Student: The target is a dienelactone hydrolase domain-containing protein from Agaricomycetes: MSACKDCFKGVRHEGTPEGKWEKIAGVDCYISTPSGAYAKEKVLLLLADAFGPVLPNNQLLADDFARNGFKVVAPDYFAGEAVPDEIMNDPERVAKFDIPAWCAKNGNGARRPLIHAVIDALKAEGVTDFGATGYCFGGWYTFDLASDRLIKAASVSHPSFLKSPEDLEKYANNAIAPLLINSCEVDDQFPLAAQAQADAILGNGKFAPGYKRTYWEGCVHGFAVRGDMSDPKVKAGKEGAFEATVQWMKEHL

The starting nanobody is: EVQLVESGGGVVQPGGSLRLSCAASGFTIEYYTLYWYRQAAGIERELIASIDVNGNTDYVDSVKGRFTISRDNSENTMYLQMNSLRAEDTGLYYCASAAFFLSSRDNRYYYWGQGTLVTVSS

A model of the two together, with the target as the first chain:
């Protein structure tokens, strides 16, 4: 009997990562395993933003999903070439970072083979049910996996690279995974117009498998992973996106 | 060398139209989110329009229906078509760009143009 299976455990904003690194199909993966009983045939894929699962925030996030009963696998699908987080607050280092070269190597779709290899290896080990929760860059891959029907439940937070309305229509026409979108007020990568198109295409029962969108005022792109926790709206957005995702995966994965 | 150069600013009467261009060199705009900002006298620079790598656009309410942002990756150039101009549209117009993974987070990563002046006067 899982003593905490029905208890929600909130997202943490600081702490020491508790998971471990393993290679799966040659891909470094951060793995968080529940301490109690869990469904061994199910995996929640955490598809990280451009900073990858090497970022401690993404590791803590994976650990917090595991505290809610999910086995989490977060592949480093950048193969060690994720954008270094430390440059974000240093304009001199940003100027030296070769963004065009990084995009040419890591751009949309280029890392698909690594993600698929991890899924295939996990299937060979007995996993039958995959969910995915994608952040920013990983949101596009979540849509991709869902459209290929490789996952049974999908959540994206401040997703990037979605072409509106085309990718939303593609999801509606091809996917069987219920979709949660965690969205916010200021996001030039998933703006209010795209949020409205998502509701129009997938909402109000139009997407039979299920659709829900959350909206977090006062938040900006990236809010589900990081932000100034002293700002109540930013804190509410991070905590709310996490809680919505846990509930979604409990219902559908 | 990375550079963004705006052109097409000028003096126009209320109700008139202008088309701004922003030519990029030193990088290809294909992998970048592109922006128009404006700065009226005494006001902080404000974002007015954006277009992402997939062509998704967004606008502030004050310009919706009047302004259209577009991109032409083959010419490495972004545009802002401004119709039905009003006196309140007067200001310096800046183009900006950011790699897709940096957009909306911190505009210190943006490449910025020098600005082109738009004056709407009767």
């Amino acid at each position: 009997m899982s003593a905490c299976k029905d208890c929600f455990k909130g997202v943490r904003h600081e702490g020491t990562p508790e998971g471990k690194w393993e290679k799966i199909a040659g891909v470094d993966c951060y793995i968080s395993t529940p301490s109690g009983a869990y469904a061994k045939e199910k995996v929640l894929l955490l598809l990280a933003d451009a900073f990858g699962p090497v970022l401690p925030n993404n590791q803590l996030l994976a650990d917090d999903f595991a505290r809610n009963g999910f086995k989490v696998v977060a592949p480093d699908y950048f193969a060690g070439e994720a954008v270094p987080d430390e440059i974000m607050n240093d304009p001199e280092r940003v100027a030296k970072f070769d963004i065009p070269a990084w995009c040419a190597k890591n751009g949309n779709g280029a890392r698909r083979p690594l993600i698929h290899a991890v899924i295939d290896a996990l299937k060979a080990e007995g996993v039958t049910d995959f969910g995915a929760t994608g952040y920013c860059f990983g949101g596009w891959y979540t849509f991709d996996l869902a459209s290929d029907r490789l996952i049974k439940a999908a959540s994206v937070s401040h997703p990037s690279f979605l072409k509106s309305p085309e990718d939303l229509e593609k999801y509606a026409n091809n996917a069987i995974a219920p979709l949660l979108i965690n969205s916010c007020e200021v996001d030039d990568q998933f703006p209010l117009a795209a949020q409205a198109q998502a509701d129009a295409i997938l909402g109000n029962g139009k997407f039979a498998p299920g659709y829900k969108r959350t909206y977090w005022e006062g938040c900006v792109h990236g809010f589900a992973v990081r932000g100034d926790m002293s700002d109540p709206k930013v804190k509410a957005g991070k905590e709310g996106a996490f809680e919505a995702t846990v509930q979604w995966m409990k219902e559908h994965l | 060398e990375v550079q963004l150069v705006e052109s097409g600013g000028g003096v126009v009467q209320p109700g008139g139209s202008l088309r701004l261009s922003c030519a990029a060199s030193g990088f290809t705009i294909e992998y970048y989110t592109l922006y128009w900002y404006r700065q009226a006298a005494g006001i902080e620079r404000e974002l007015i329009a954006s277009i992402d790598v997939n062509g998704n656009t967004d606008y502030v309410d004050s310009v919706k229906g009047r302004f259209t942002i577009s991109r032409d990756n083959s010419e490495n150039t972004m545009y802002l078509q401004m119709n039905s101009l009003r006196a309140e549209d007067t200001g310096l117009y800046y183009c900006a760009s950011a790699a897709f993974f940096l957009s909306s987070r911190d505009n210190r990563y943006y490449y910025w143009g020098q600005g082109t002046l738009v004056t709407v006067s009767s």

Tutor: Every structure and binding effect here is predicted, not measured.

Student: The binder's N54 rests against target F161 and K163 and hydrogen-bonds to the F161 backbone. Does N54Y leave binding intact?

Tutor: No, it is predicted to impair binding. The variant has no reliable pose, so I can only suggest that tyrosine is too bulky beside this target loop.

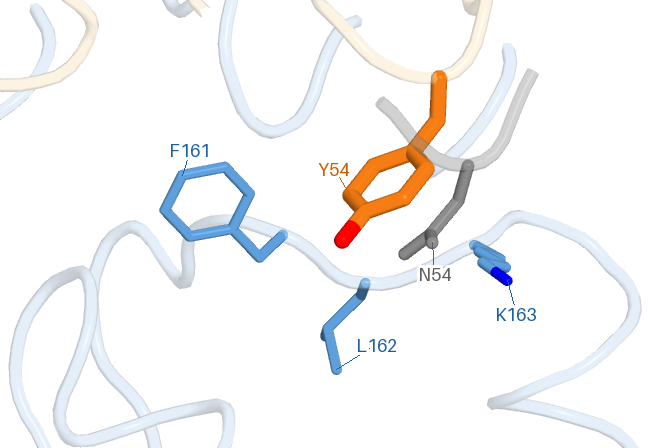
N54Y is shown with the old side chain in gray, the new in orange, and target F161, L162 and K163 in blue. Throughout, dashed lines are the polar contacts of just the one model drawn; the text goes by what most predictions agree on, which may be fewer bonds.

Student: Binder S104 lies against target D188. Tell me what S104G does to affinity.

Tutor: It leaves predicted affinity about unchanged, so the start remains the incumbent, our best design so far. Glycine only grazes target D188 and V220, suggesting that the serine side chain contributes little.

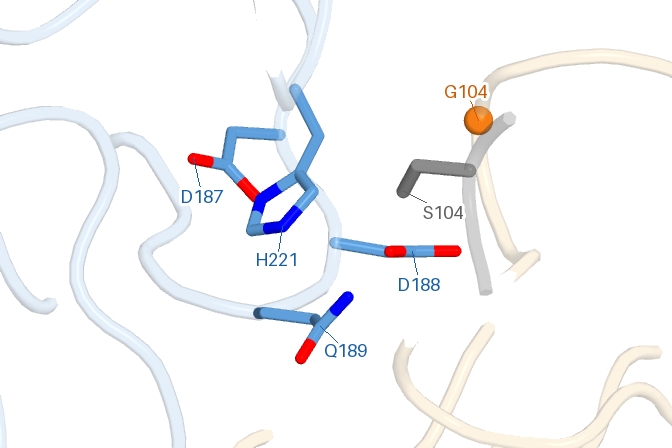
S104G is shown with target D187, D188, Q189 and H221.

Student: Binder F100, in CDR3, sits among target W102, C103, F137 and F161, and its backbone hydrogen-bonds to Q189. Should I expect F100Y to preserve binding or change it?

Tutor: Expect a change for the worse. No dependable pose emerges, but the added hydroxyl may be hard to accommodate in this largely nonpolar pocket.

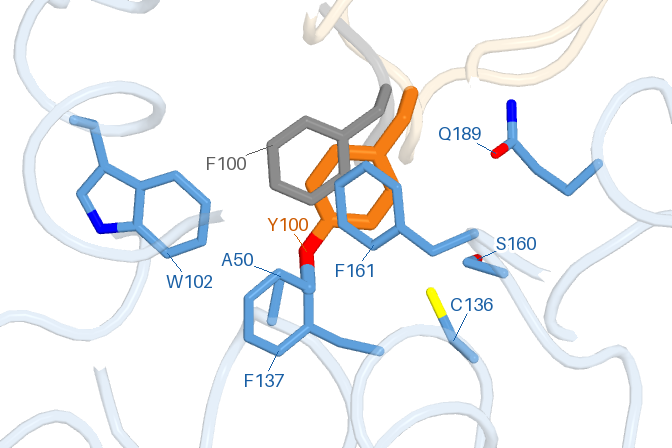
F100Y is shown with target residues including W102, F137, F161 and Q189.

Student: Does F100W, in that same pocket, leave binding intact?

Tutor: Yes, predicted binding is essentially untouched, and the incumbent stays. Tryptophan keeps those contacts and adds target S160. The pocket apparently accepts a larger ring, which points to tyrosine's hydroxyl as the difficulty.

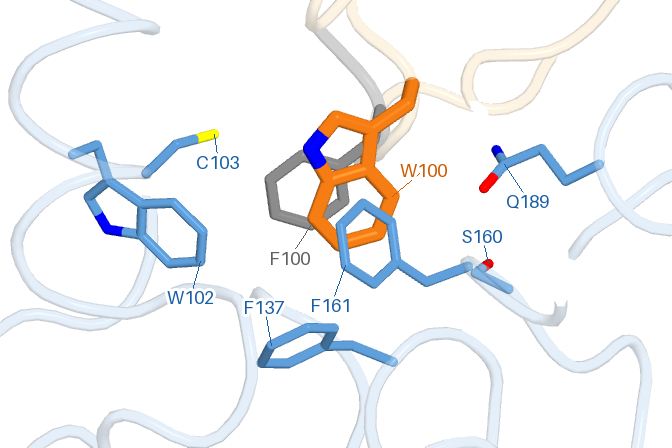
F100W is shown with target W102, C103, F137, S160, F161 and Q189.

Student: Back at binder N54, beside target F161 and K163, what does N54A do to affinity?

Tutor: It raises predicted affinity greatly, and this variant becomes the incumbent. Alanine touches both residues without the hydrogen bond. Elsewhere, binder F100 gains target A50, while binder Y35 loses its packing against target D188. Taken with N54Y, this suggests that a small side chain fits the loop best, even at the cost of a polar contact.

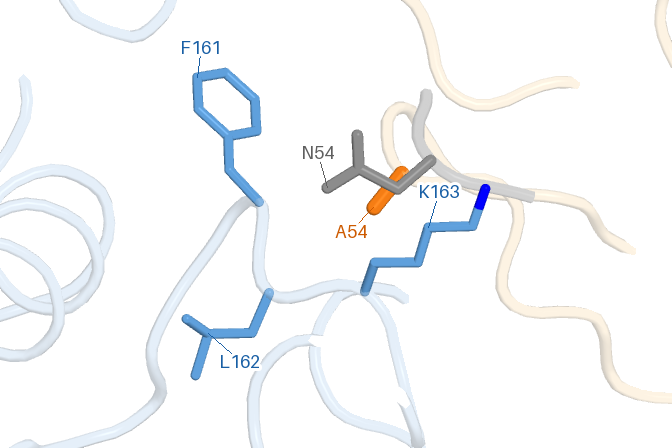
N54A is shown with target F161, L162 and K163.

Student: Binder F101 nestles among target A50, V83, I99 and W102. Should I expect F101L to change binding?

Tutor: Yes, the prediction is far worse, with no trustworthy pose. Leucine is hydrophobic too, but it probably cannot fill this site as a broad, flat ring does.

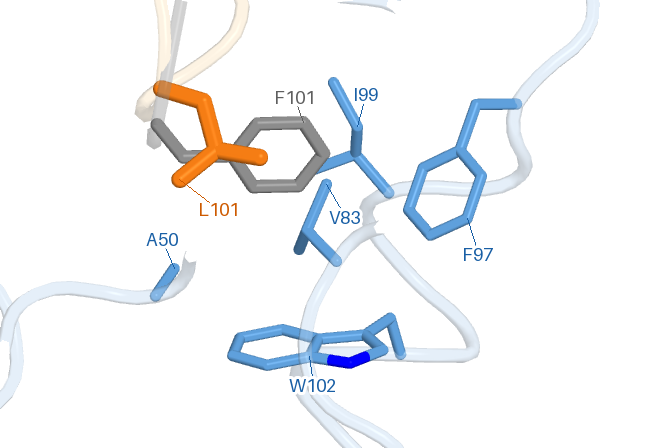
F101L is shown with target A50, V83, F97, I99 and W102.

Student: Binder V53, in CDR2, touches target F161. Does V53P leave binding intact?

Tutor: Yes, and it improves predicted binding, so the incumbent takes it on. Proline still touches F161, so the contacts don't explain the gain. Its ring restricts the backbone and may hold CDR2 in a suitable shape.

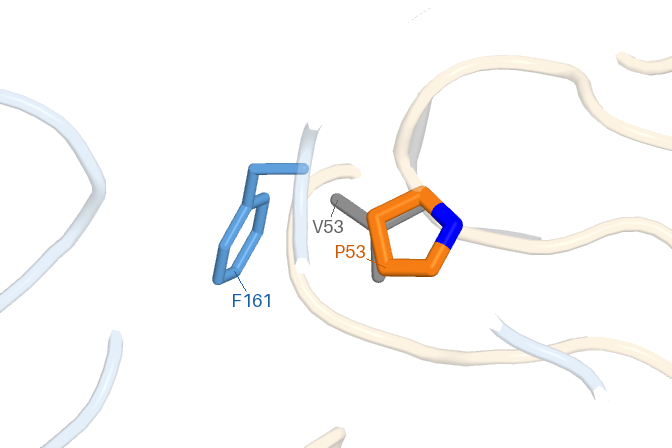
V53P is shown with target F161.

Student: Binder D52 lies against target Q189. Tell me what D52S does to affinity.

Tutor: It raises computed affinity and joins the incumbent. Serine still meets Q189, which gains hydrogen bonds with binder T33 and, through its backbone, binder N56, while losing the one with binder F100. Target D188 regains its packing with binder Y35 and is no longer close to the like charge of binder D58. Removing an acid near D188 plausibly eases repulsion and lets the neighbors settle.

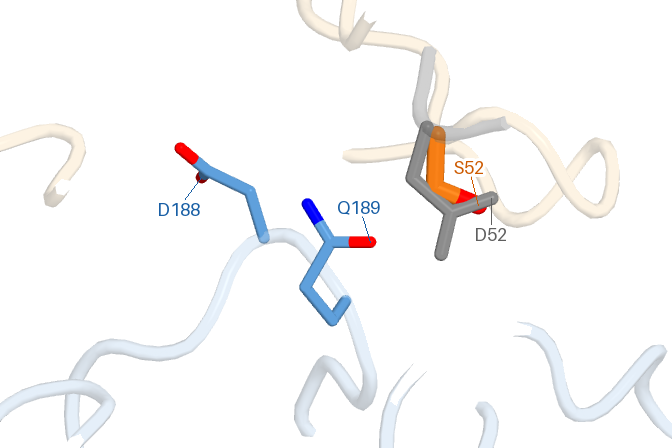
D52S is shown with target D188 and Q189.

Student: Binder A99 now only brushes target I99 and C103. Should I expect A99P to preserve binding or change it?

Tutor: Expect it to stay about the same, so alanine remains. Proline rests more firmly on target I99, but binder F101 loses target A50, and the two effects may cancel.

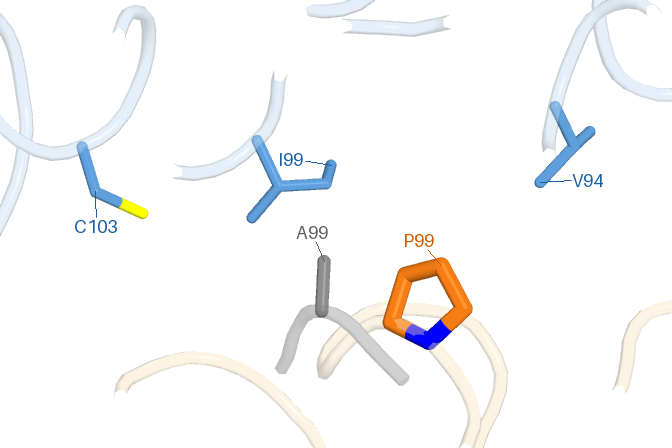
A99P is shown with target V94, I99 and C103.

Student: Binder F100 now contacts target A50, W102, C136, F137 and F161. Does F100W leave binding intact in this incumbent?

Tutor: Yes, modelled binding hardly moves, and phenylalanine stays. Tryptophan again keeps the contacts and adds target S160, so the extra bulk seems tolerated without being useful.

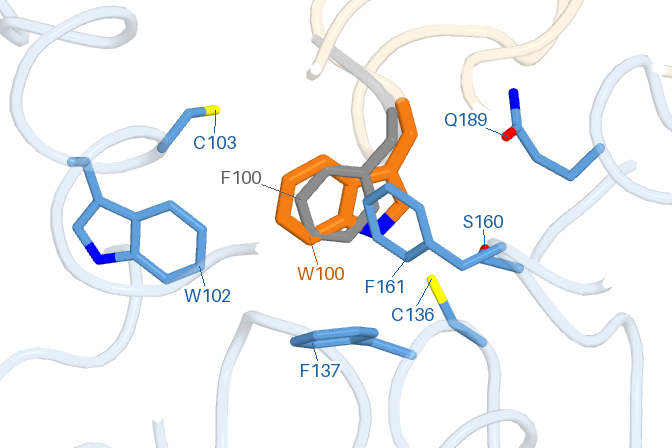
F100W is shown with target residues including W102, C136, F137, S160 and F161.

Student: Binder R105 leans on target V186. What does R105F do to affinity?

Tutor: It lowers predicted affinity. Phenylalanine meets target C7, F8 and V220 instead, and binder D106 also reaches F8, while binder Y35 loses its packing on target D188. The new patch may draw CDR3 out of a better arrangement.

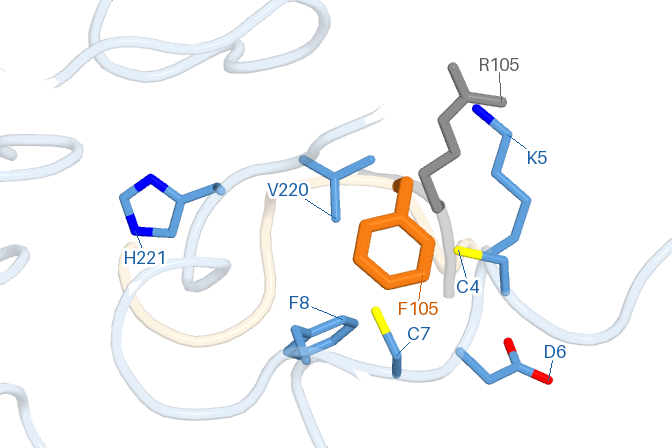
R105F is shown with target residues including C7, F8, V220 and H221.

Student: Binder F101 still sits among target A50, V83, I99 and W102. Should I expect F101A to change binding?

Tutor: Yes, expect it to be much worse. Alanine scarcely reaches target A50 and R226. CDR1 shifts too: Y31 trades target G107 for A104, and Y32 trades target I99 for P100. Binder Y109 loses its hydrogen bond to the target's M88 backbone. As with leucine, the likely problem is an underfilled pocket.

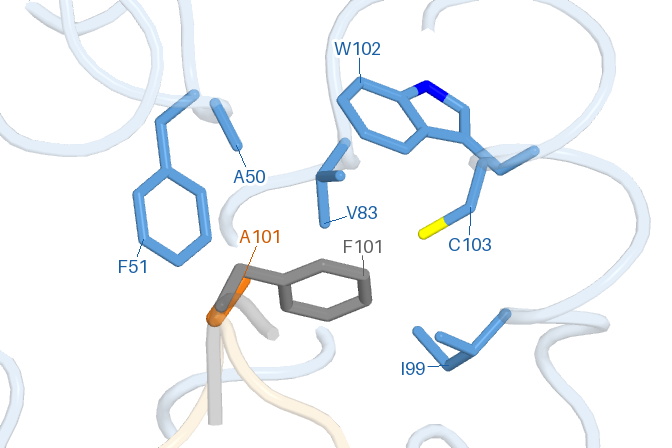
F101A is shown with target A50, F51, V83, I99, W102 and C103.

Student: Binder S52 touches target Q189. Does S52E leave binding intact?

Tutor: No, it severely impairs predicted binding. Glutamate presses against target D188 and Q189. Binder F100 and S104 gain hydrogen bonds to Q189 and D188 respectively, while binder N56 loses its bond to Q189. A longer acid against D188 probably costs more than those bonds repay, consistent with D52S.

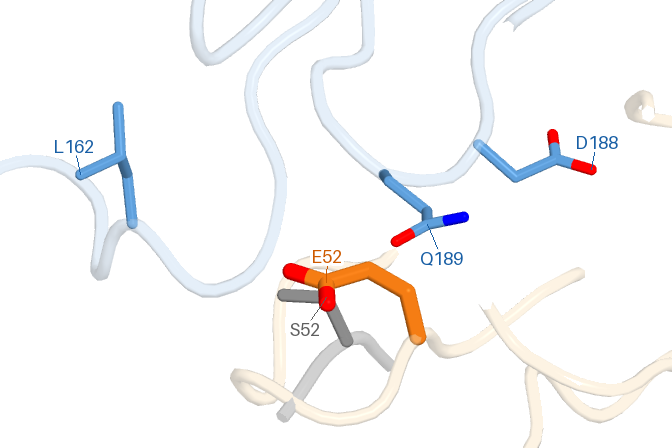
S52E is shown with target L162, D188 and Q189.

Student: Binder S50 makes only glancing contact with target D188. Tell me what S50K does to affinity.

Tutor: It lowers computed affinity. Lysine forms a salt bridge with D188, but binder S52 loses target Q189 and binder D58 loses target P191. The long side chain may crowd its neighbors enough to outweigh the attraction.

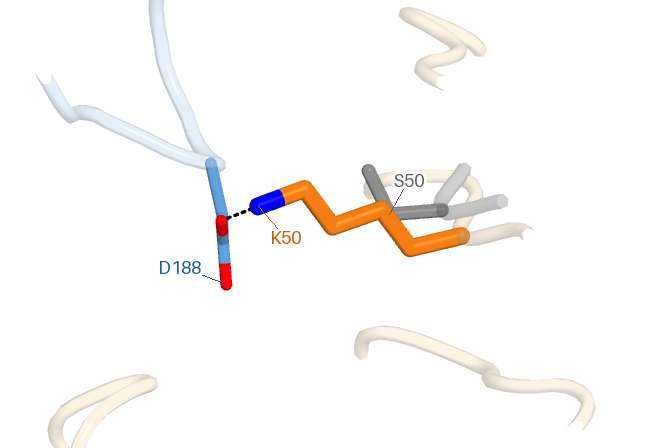
S50K is shown with target D188.

Student: Binder G26, in CDR1, just skims target P100. Should I expect G26L to preserve binding or change it?

Tutor: Expect it to remain about the same, so glycine stays. Leucine finds no lasting target contact, presumably because it lies at the rim of the interface.

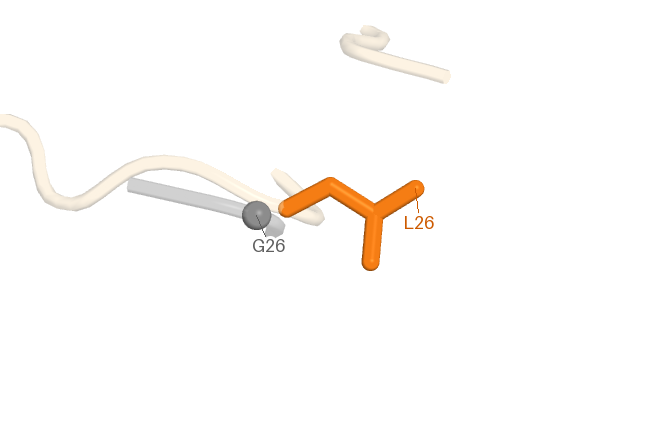
G26L is shown with no target residue near enough to draw.

Student: Which variant is best overall?

Tutor: The one with the replacements D52S, V53P and N54A, which has a confidently modelled interface and is predicted to bind far better than the start: EVQLVESGGGVVQPGGSLRLSCAASGFTIEYYTLYWYRQAAGIERELIASISPAGNTDYVDSVKGRFTISRDNSENTMYLQMNSLRAEDTGLYYCASAAFFLSSRDNRYYYWGQGTLVTVSS

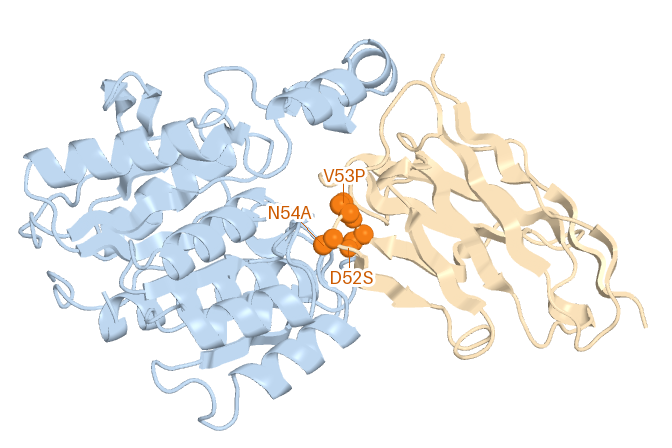
The final complex has the target in pale blue, the binder in pale orange, and the D52S, V53P and N54A side chains as orange spheres.

Student: What does this target want from a binder?

Tutor: The predictions favor aromatic anchors in CDR3. Position 100 takes phenylalanine or tryptophan, rather than tyrosine, against target W102, F137 and F161. Position 101 does far better with phenylalanine than with leucine or alanine among target A50, V83, I99 and W102.

In CDR2 they favor compact, uncharged residues: serine at 52 by target Q189, and proline at 53 and alanine at 54 by target F161. Binder Y31, Y32, T33, Y35, N56, L102 and Y109 supply further contacts, though no variant tests them.

They disfavor an acid at 52, tyrosine at 54, lysine at 50 and phenylalanine in place of R105, even where new contacts appear. The replacements at 26, 99 and 104 make little predicted difference.